# Swapping residues in a nanobody against a bacterial DhaL domain-containing protein

The target, a bacterial DhaL domain-containing protein: MQRDLSSIFNAVGEALRQNRDLFNQADPVNRNHGDHMVQVFELAARAADEKRDASVAEAMEYGAHLLDMQADNGSAQMYAHGLGQLARQLRRYDLTLDDLLLYVQGALSKDKDSGAGDLSVLNQPASGRPLEPGASSGDVLKALMNGLAGWGQIESGQVPTDNPLDMGALFEFGMAYIQAKQRGGSRIEILADAAASVSPLSKTPHRYLSGKLAIQALLTAMQGTSTGLLA

The starting nanobody, numbered sequentially along its chain: QVQLVESGGGLVQAGGSLRLSCAASGFTEPVWRMEWYRQAPGKEREGVAAISNRGHGTRYADSVKGRFTISRDNAKNTVYLQMNSLKPEDTAVYYCNVKAEDEGDDLTDYWGQGTQVTVSA

Computed backbone of the complex, before any changes:
Amino acid sequence: MQRDLSSIFNAVGEALRQNRDLFNQADPVNRNHGDHMVQVFELAARAADEKRDASVAEAMEYGAHLLDMQADNGSAQMYAHGLGQLARQLRRYDLTLDDLLLYVQGALSKDKDSGAGDLSVLNQPASGRPLEPGASSGDVLKALMNGLAGWGQIESGQVPTDNPLDMGALFEFGMAYIQAKQRGGSRIEILADAAASVSPLSKTPHRYLSGKLAIQALLTAMQGTSTGLLA
Amino acid sequence: QVQLVESGGGLVQAGGSLRLSCAASGFTEPVWRMEWYRQAPGKEREGVAAISNRGHGTRYADSVKGRFTISRDNAKNTVYLQMNSLKPEDTAVYYCNVKAEDEGDDLTDYWGQGTQVTVSA
């Protein structure tokens, strides 16, 4: 079963729609943050659909463009910056959607943690060698972490660099993961909490709340359901 | 106090070029998007070009694509409109618009006073 980017973004949009009123109420000034979050992922899904025959990087670049130019709200601009930084990294490593799906599905399918398990997904050394015929899982991890760090650079007013990831950023993510794991929950919930915690979304309580849900829904959609073989 | 200072308008012959500038100051919240609009006599104000904050996204009206270029200097909070191959139908008052985030999630529009561009045959 193949997932496409548009269906993934639509699944996120549906999760946001089911919680629209919660996110509107969490917005202390305008009471419309839920409406904005739904718009963000509806536009992202439309961009992905229009670019279904293009690379995942091109589809995300187009999504960032639509958010930047067609959505008149601050959350849309933040997510446009995030998509743009991720697209930049995906293009840099020549990664496909299948590369991302394979990595995420592998990272989420581990049911047993050995003694080092909490951080092993995030701290595994990048492969020095490309997978046949695709990119290594190390390249996917680098792209994701560089995208997240570059997002932080642009939202703090810096010019994003090509290699923003450093030991400080890795340490912050590792600590966020440990703290999220101590709070409990599924692996998806822990990863979403950690990612939101180190991202620019964490600066505003209502964006942190909606961001955790959006990332949970994203990872859930990328993980996918079991094949019909398990039914 | 928020200020938008426009410059660069004037009279130019068809086929000529002008460069408009708009310097924005006094914003306490991030400036998210900067835009140029124009209004010809007897017509509604229309969008001409837009540029996002730091994302480098741009948008152009169909009537100006390939002739106009919007750019931005974030260090100076200044937006530029390079207008090439000007036509008499480009004659209008050009307005700078800045969209800045309010204390929540909405964008607020701020407008300049406008600068006249006149393109003669």

Every structure and binding outcome here was computed, not measured.

## Design 1: G104A and D105E

In the binder's CDR3 loop, Gly104 grazed the target's Val29, Asn30 and Arg207. Asp105 hydrogen-bonded to target Asn30, His33, His36, Gly74 and Ser75 and formed a salt bridge with Arg207. Once G104A and D105E were in the sequence, predicted affinity was lower, so the starting nanobody remained the template, the best design so far. The variant could not be placed reliably on the target, leaving no contacts to explain the loss.

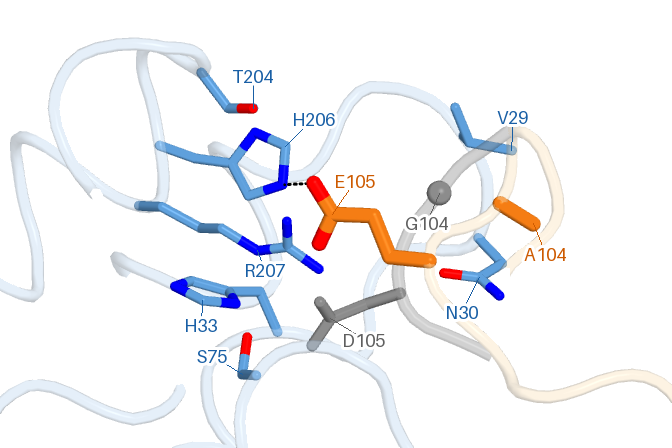
G104A and D105E, with old side chains in gray, new ones in orange and target residues, including Asn30, His33 and Arg207, in blue. The close-ups each come from a single predicted structure, whose polar contacts are dashed; some don't hold up in repeat predictions, and the text doesn't count them.

## Design 2: E103D and D105E

The same swap at Asp105, with its hydrogen bonds and salt bridge, was paired with one at CDR3's Glu103, which brushed target Val29. When the binder acquired E103D and D105E, the modelled complex was more stable, and this became the template.

Asp103 still brushed Val29. Glu105 kept the bonds to target His33, His36, Gly74, Ser75 and Arg207, and rested against His33 and Arg207. Several contacts with target Asn30 disappeared, while binder Trp32, Asp106 and Leu107 gained contacts with Ile154, His36 and Asp72, respectively. The longer acid may have reseated the loop, though neither swap was tested alone.

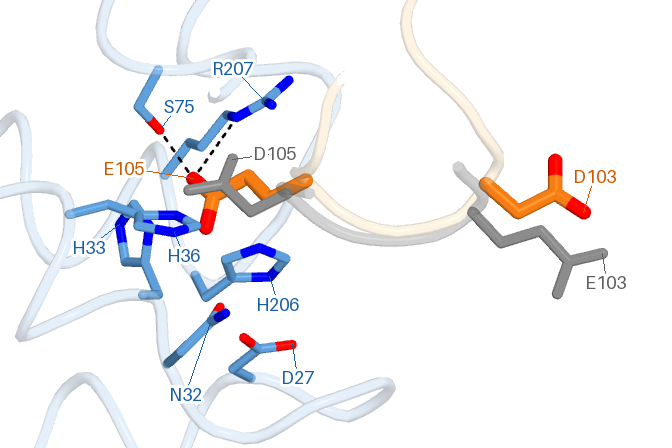
E103D and D105E with target His33, His36, Ser75 and Arg207.

## Design 3: R54K and G104D

Arg54 in CDR2 lay against target Ile154 and hydrogen-bonded to the backbones of Ile154 and Gln158, while binder Gly104 grazed Val29. For the R54K and G104D variant, predicted binding deteriorated, and the template stayed. Lys54 kept only the Gln158 bond, and Asp104 pressed on Val29. Lysine may have been a poor substitute for arginine's broad hydrogen-bonding group, or the loop may have needed glycine's flexibility.

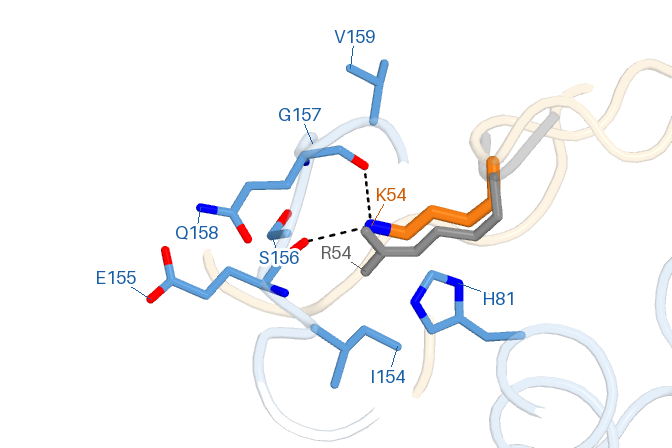
R54K with target His81, Ile154 and Gln158.

## Design 4: D102R and L107K

In CDR3, Asp102 had no steady partner, while Leu107 touched target Asp72, Asn73 and Gln77 and shared a backbone hydrogen bond with Asp72. The computed effect of D102R and L107K was strongly favorable for binding, and both were carried forward.

Arg102 found no steady partner either, and Lys107 only rested against Asp72. Binder Trp32, in CDR1, left target Ile154 and gained Asp72, Asn73 and Gly74, while Asp106 lost its bond to target His36. These contacts do not readily explain so large a gain. Added positive charge may have eased repulsion within the acidic loop or near the target's Asp72.

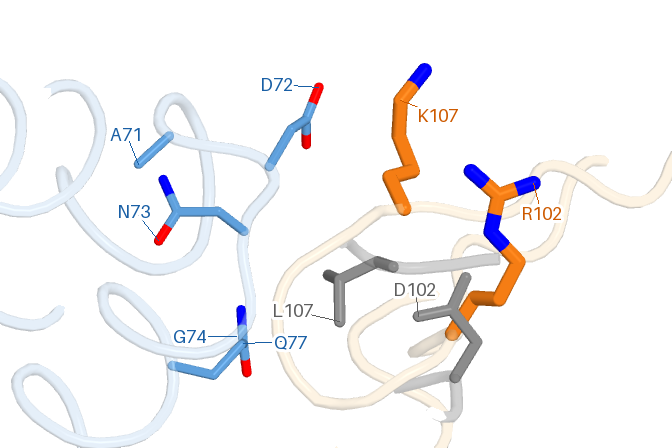
L107K and D102R with target Asp72, Asn73 and Gln77.

## Design 5: E29S and D106E

Glu29 in CDR1 made no lasting contact, and Asp106 in CDR3 hydrogen-bonded to target Asn30. The E29S and D106E variant was predicted to bind better and became the template. Ser29 likewise had no partner, but Glu106 bonded to both Asn30 and Asn32, and binder Glu105 settled against target Gly74. Glutamate's extra reach is a plausible cause, although E29S may have contributed.

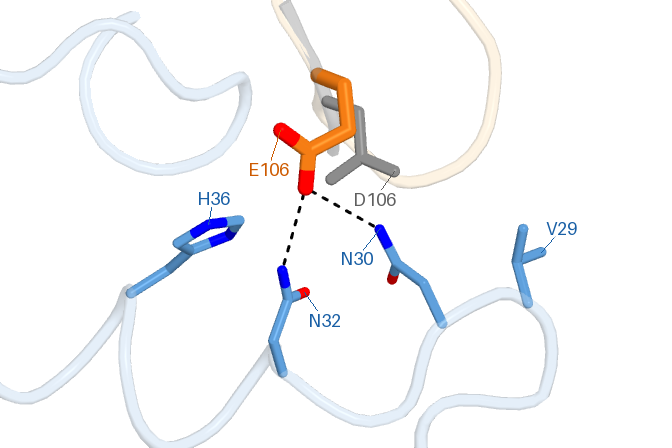
D106E with target Asn30, Asn32 and His36.

## Design 6: R54S and D103E

In this template, Arg54 lay against target His81 and Ile154, and Asp103 brushed Val29. With R54S and D103E on the binder, computed affinity decreased, and neither swap was kept. Ser54 bonded to target Asp68 instead, Glu103 leaned on Val29, and binder His56 traded target Ala80 for Gly84. The new bond perhaps could not replace the surface that arginine had covered.

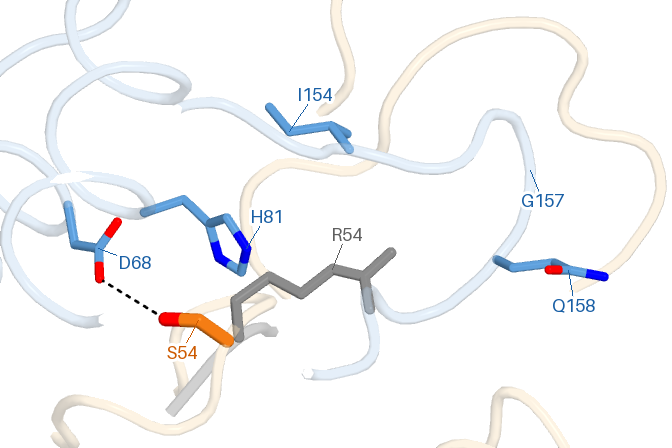
R54S with target Asp68, His81 and Ile154.

## Design 7: S52G and G104R

Ser52 in CDR2 hydrogen-bonded to target Asp68, and the backbone of binder Gly104 to Asn30. Once S52G and G104R were in the sequence, predicted affinity was far lower, and the template stood. No dependable structure emerged. Glycine lacks serine's hydroxyl and arginine could have crowded the loop, so either swap might have been responsible.

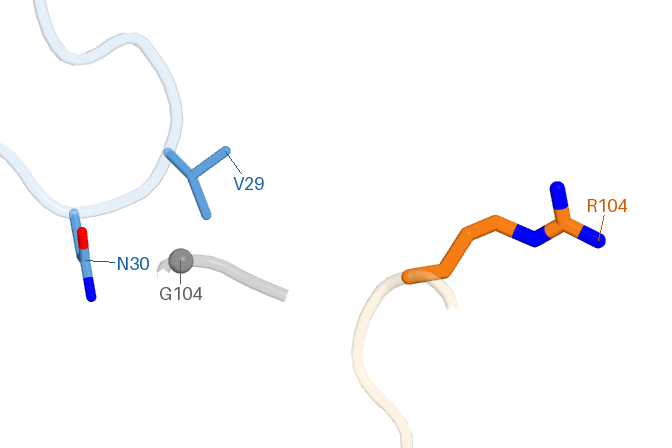
G104R laid onto the template's pose, with target Val29 and Asn30.

## Design 8: I51M and K107N

Ile51 in CDR2 skimmed target Met69, and binder Lys107 rested on Asp72. When the binder acquired I51M and K107N, the modelled complex was much less stable, and both were dropped.

The new residues kept those same contacts. Elsewhere, binder Trp32, Arg54 and His56 lost their packing against Asp72, Ile154 and Ala64, respectively, though other contacts formed. This mixed picture explains little, but removing a positive charge beside the target's Asp72 may have mattered.

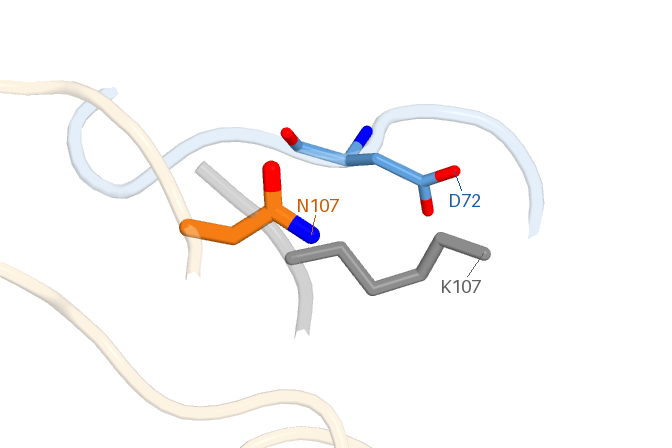
K107N with target Asp72.

## Design 9: S52D and E105R

Binder Ser52 bonded to target Asp68, while Glu105 engaged His33, His36, Gly74, Ser75 and Arg207. For the S52D and E105R variant, predicted binding deteriorated sharply, leaving the template unchanged. Its placement was too uncertain to read contacts from. Repulsion is a reasonable guess, since the swaps would put an acid beside Asp68 and a base beside Arg207.

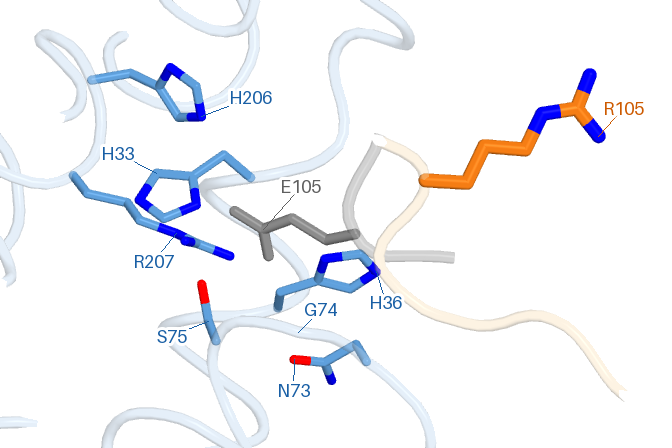
E105R laid onto the template's pose, with target His33, His36 and Arg207.

## Design 10: E101L and D103F

Glu101 in CDR3 formed a salt bridge with target Arg207, and Asp103 brushed Val29. The computed effect of E101L and D103F was strongly unfavorable for binding, and neither was retained. No trustworthy arrangement was found. Leucine cannot form that salt bridge, and two hydrophobic side chains probably suited this largely polar patch poorly.

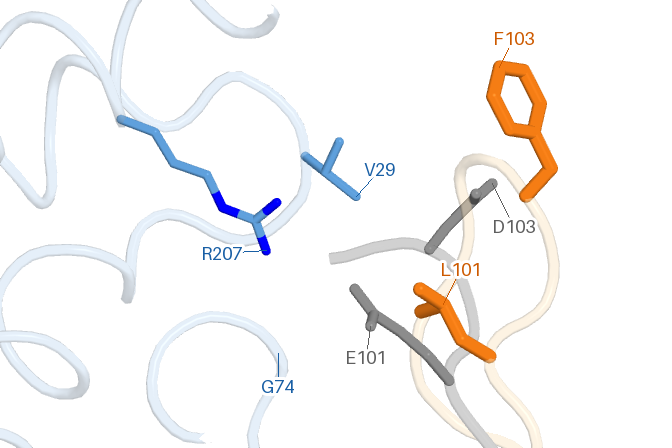
E101L and D103F laid onto the template's pose, with target Val29, Gly74 and Arg207.

## Design 11: I51M and E105D

Binder Ile51 skimmed target Met69, and Glu105 held its polar network around Arg207. The I51M and E105D variant was predicted to bind about as well as the template, which was kept.

Met51 still skimmed Met69. Asp105 retained Gly74 and the Arg207 salt bridge but lost the bonds to His33, His36 and Ser75. Charge may therefore have counted for more than length here, a caution against crediting D105E alone for design 2. Methionine's apparent harmlessness also points to K107N as the likelier problem in design 8.

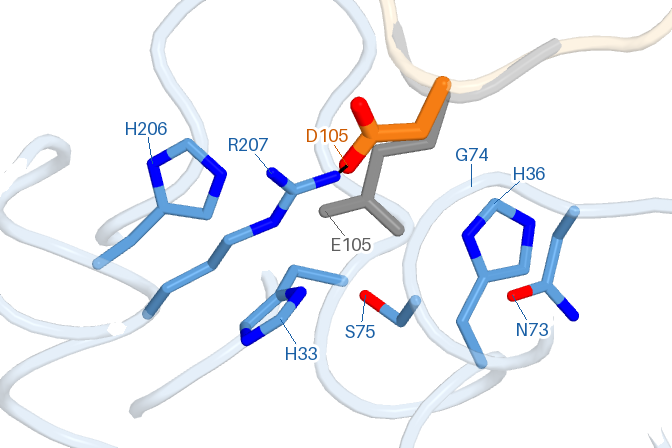
E105D with target His33, His36, Gly74, Ser75 and Arg207.

## Design 12: A50G and E106P

Ala50 in CDR2 lightly touched target Met69, and binder Glu106 bonded to Asn30 and Asn32. With A50G and E106P on the binder, computed affinity fell far below that of the template, which stayed. The complex could not be modelled with confidence. Proline cannot make glutamate's side-chain bonds and may have distorted CDR3, while glycine may have loosened CDR2.

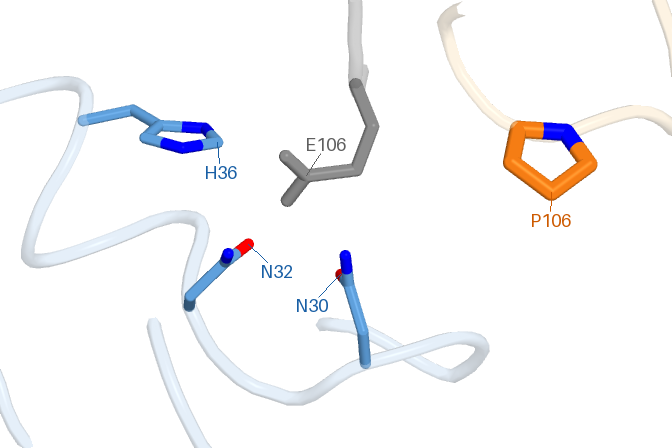
E106P laid onto the template's pose, with target Asn30, Asn32 and His36.

## Design 13: S52R and K107N

Binder Ser52 bonded to target Asp68, and Lys107 lay against Asp72. Once S52R and K107N were in the sequence, expected affinity was much lower, and both were discarded.

Arg52 formed a salt bridge with Asp68 and touched Met69, while Asn107 met Asp72 and Asn73. The binder shifted, however, and its Trp32, Arg54 and His56 lost contact with Asp72, His81 and Ala64, respectively. Arginine's bulk may have displaced it, although K107N had already accompanied a large loss.

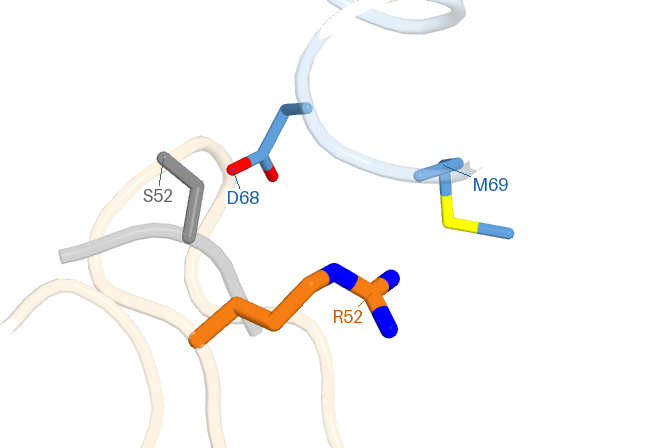
S52R with target Asp68 and Met69.

## Design 14: G104A and E105K

The backbone of binder Gly104 bonded to target Asn30, and Glu105 paired with Arg207 amid its hydrogen bonds. When the binder acquired G104A and E105K, the predicted complex was far less stable, so the template held. There was no reliable structure to inspect, but lysine would be expected to repel Arg207.

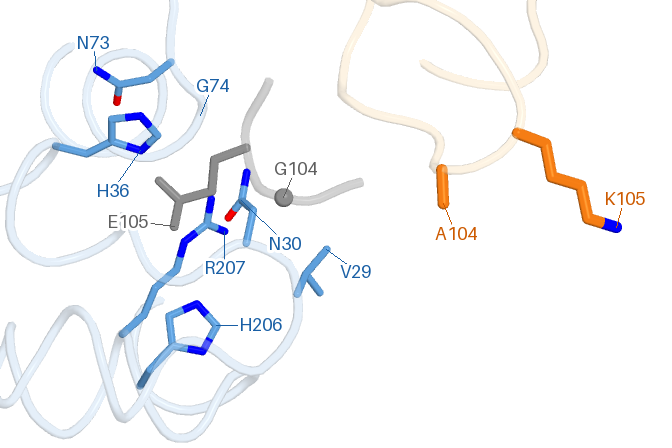
E105K and G104A laid onto the template's pose, with target Asn30, His36 and Arg207.

## Design 15: G104A and E105R

These swaps again replaced the binder's Gly104 and Glu105, partners of target Asn30 and Arg207. For the G104A and E105R variant, computed binding deteriorated steeply, and the template was unchanged. The binding geometry was again unresolved. Every design with a base at position 105 fared badly, which fits charge repulsion, though each carried a second swap.

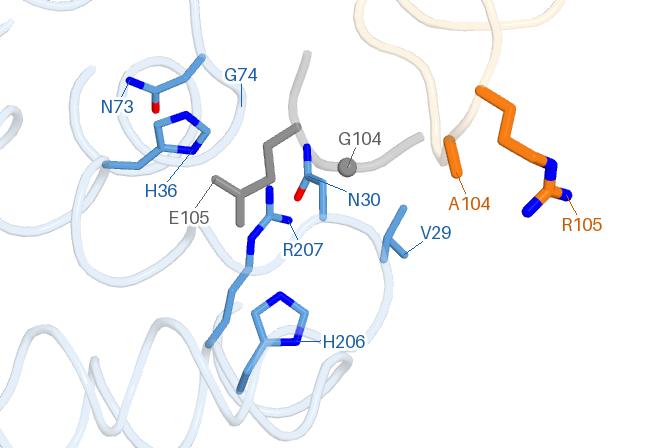
E105R and G104A laid onto the template's pose, with target Asn30, Gly74 and Arg207.

## Design 16: I51L and R54P

Binder Ile51 skimmed target Met69, and Arg54 covered His81 and Ile154. The predicted effect of I51L and R54P was highly unfavorable for binding, and neither was adopted. Leu51 had no steady contact, and Pro54 reached only Ile154. Binder His56 and Arg59 lost their hydrogen bonds to target His65 and Met69, suggesting that proline may have reshaped CDR2.

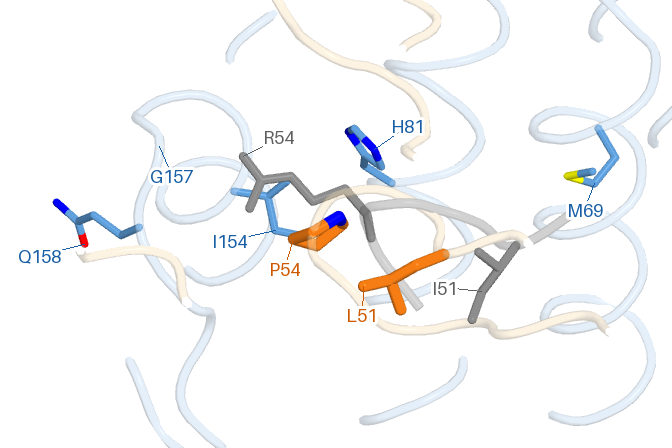
R54P and I51L with target Met69, His81 and Ile154.

## Design 17: S52W and E105Y

Binder Ser52 bonded to target Asp68, and Glu105 to His33, His36, Gly74, Ser75 and Arg207. With S52W and E105Y on the binder, modelled affinity decreased greatly, and the template remained.

Trp52 lay against Asp68 and Met69 and bonded to the Asp68 backbone, while Tyr105 touched only Val29. The binder moved and gained some contacts, including a salt bridge from its Arg54 to Asp68, but its Arg33 lost Asp68 and Met69. The gains probably could not offset losing the network at position 105.

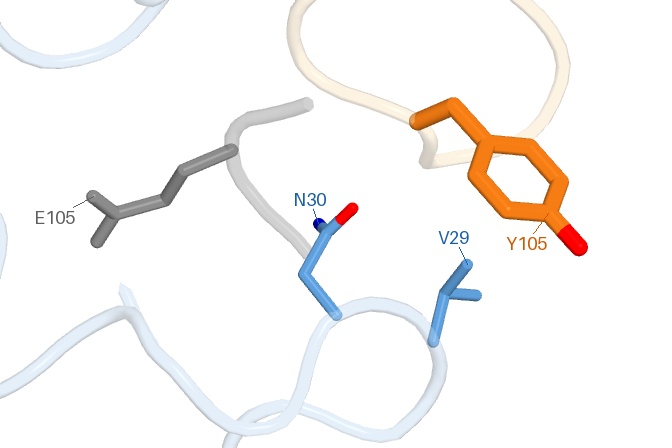
E105Y with target Val29 and Asn30, the old binder laid onto the new pose.

## The final design

Design 5 was the best overall and was predicted to bind far better than the start. It carried E29S, D102R, E103D, D105E, D106E and L107K, and its interface was modelled with confidence.

Its sequence: QVQLVESGGGLVQAGGSLRLSCAASGFTSPVWRMEWYRQAPGKEREGVAAISNRGHGTRYADSVKGRFTISRDNAKNTVYLQMNSLKPEDTAVYYCNVKAERDGEEKTDYWGQGTQVTVSA

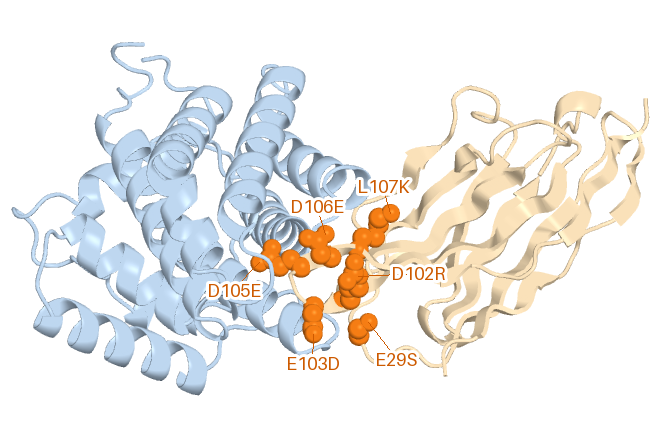
The whole final complex, with the target in pale blue, the binder in pale orange and side chains that differ from the start as orange spheres.

## What this target wants from a binder

In CDR3, the predictions favored an acid at position 105, facing the target's His33, His36, Ser75 and Arg207, with aspartate apparently serving about as well as glutamate. Around it, they favored Glu101 as another partner for Arg207, glycine at 104, and Glu106 reaching target Asn30 and Asn32. Arg102 and Lys107 were favored as a pair, the lysine lying beside target Asp72.

The rest of the modelled interface relied on CDR1 and CDR2. A small hydrogen-bonding serine at 52 suited target Asp68, and a long arginine at 54 covered His81 and Ile154. Binder Trp32, Arg33, His56 and Arg59 gripped the target between Ala64 and His81, but were never swapped.

The predictions disfavored designs with a basic or aromatic residue at 105, hydrophobic residues at 101 and 103, proline at 54 or 106, asparagine at 107, or any tested replacement of Ser52, Arg54 or Gly104. Because swaps always came in pairs, each single-position preference remains an inference.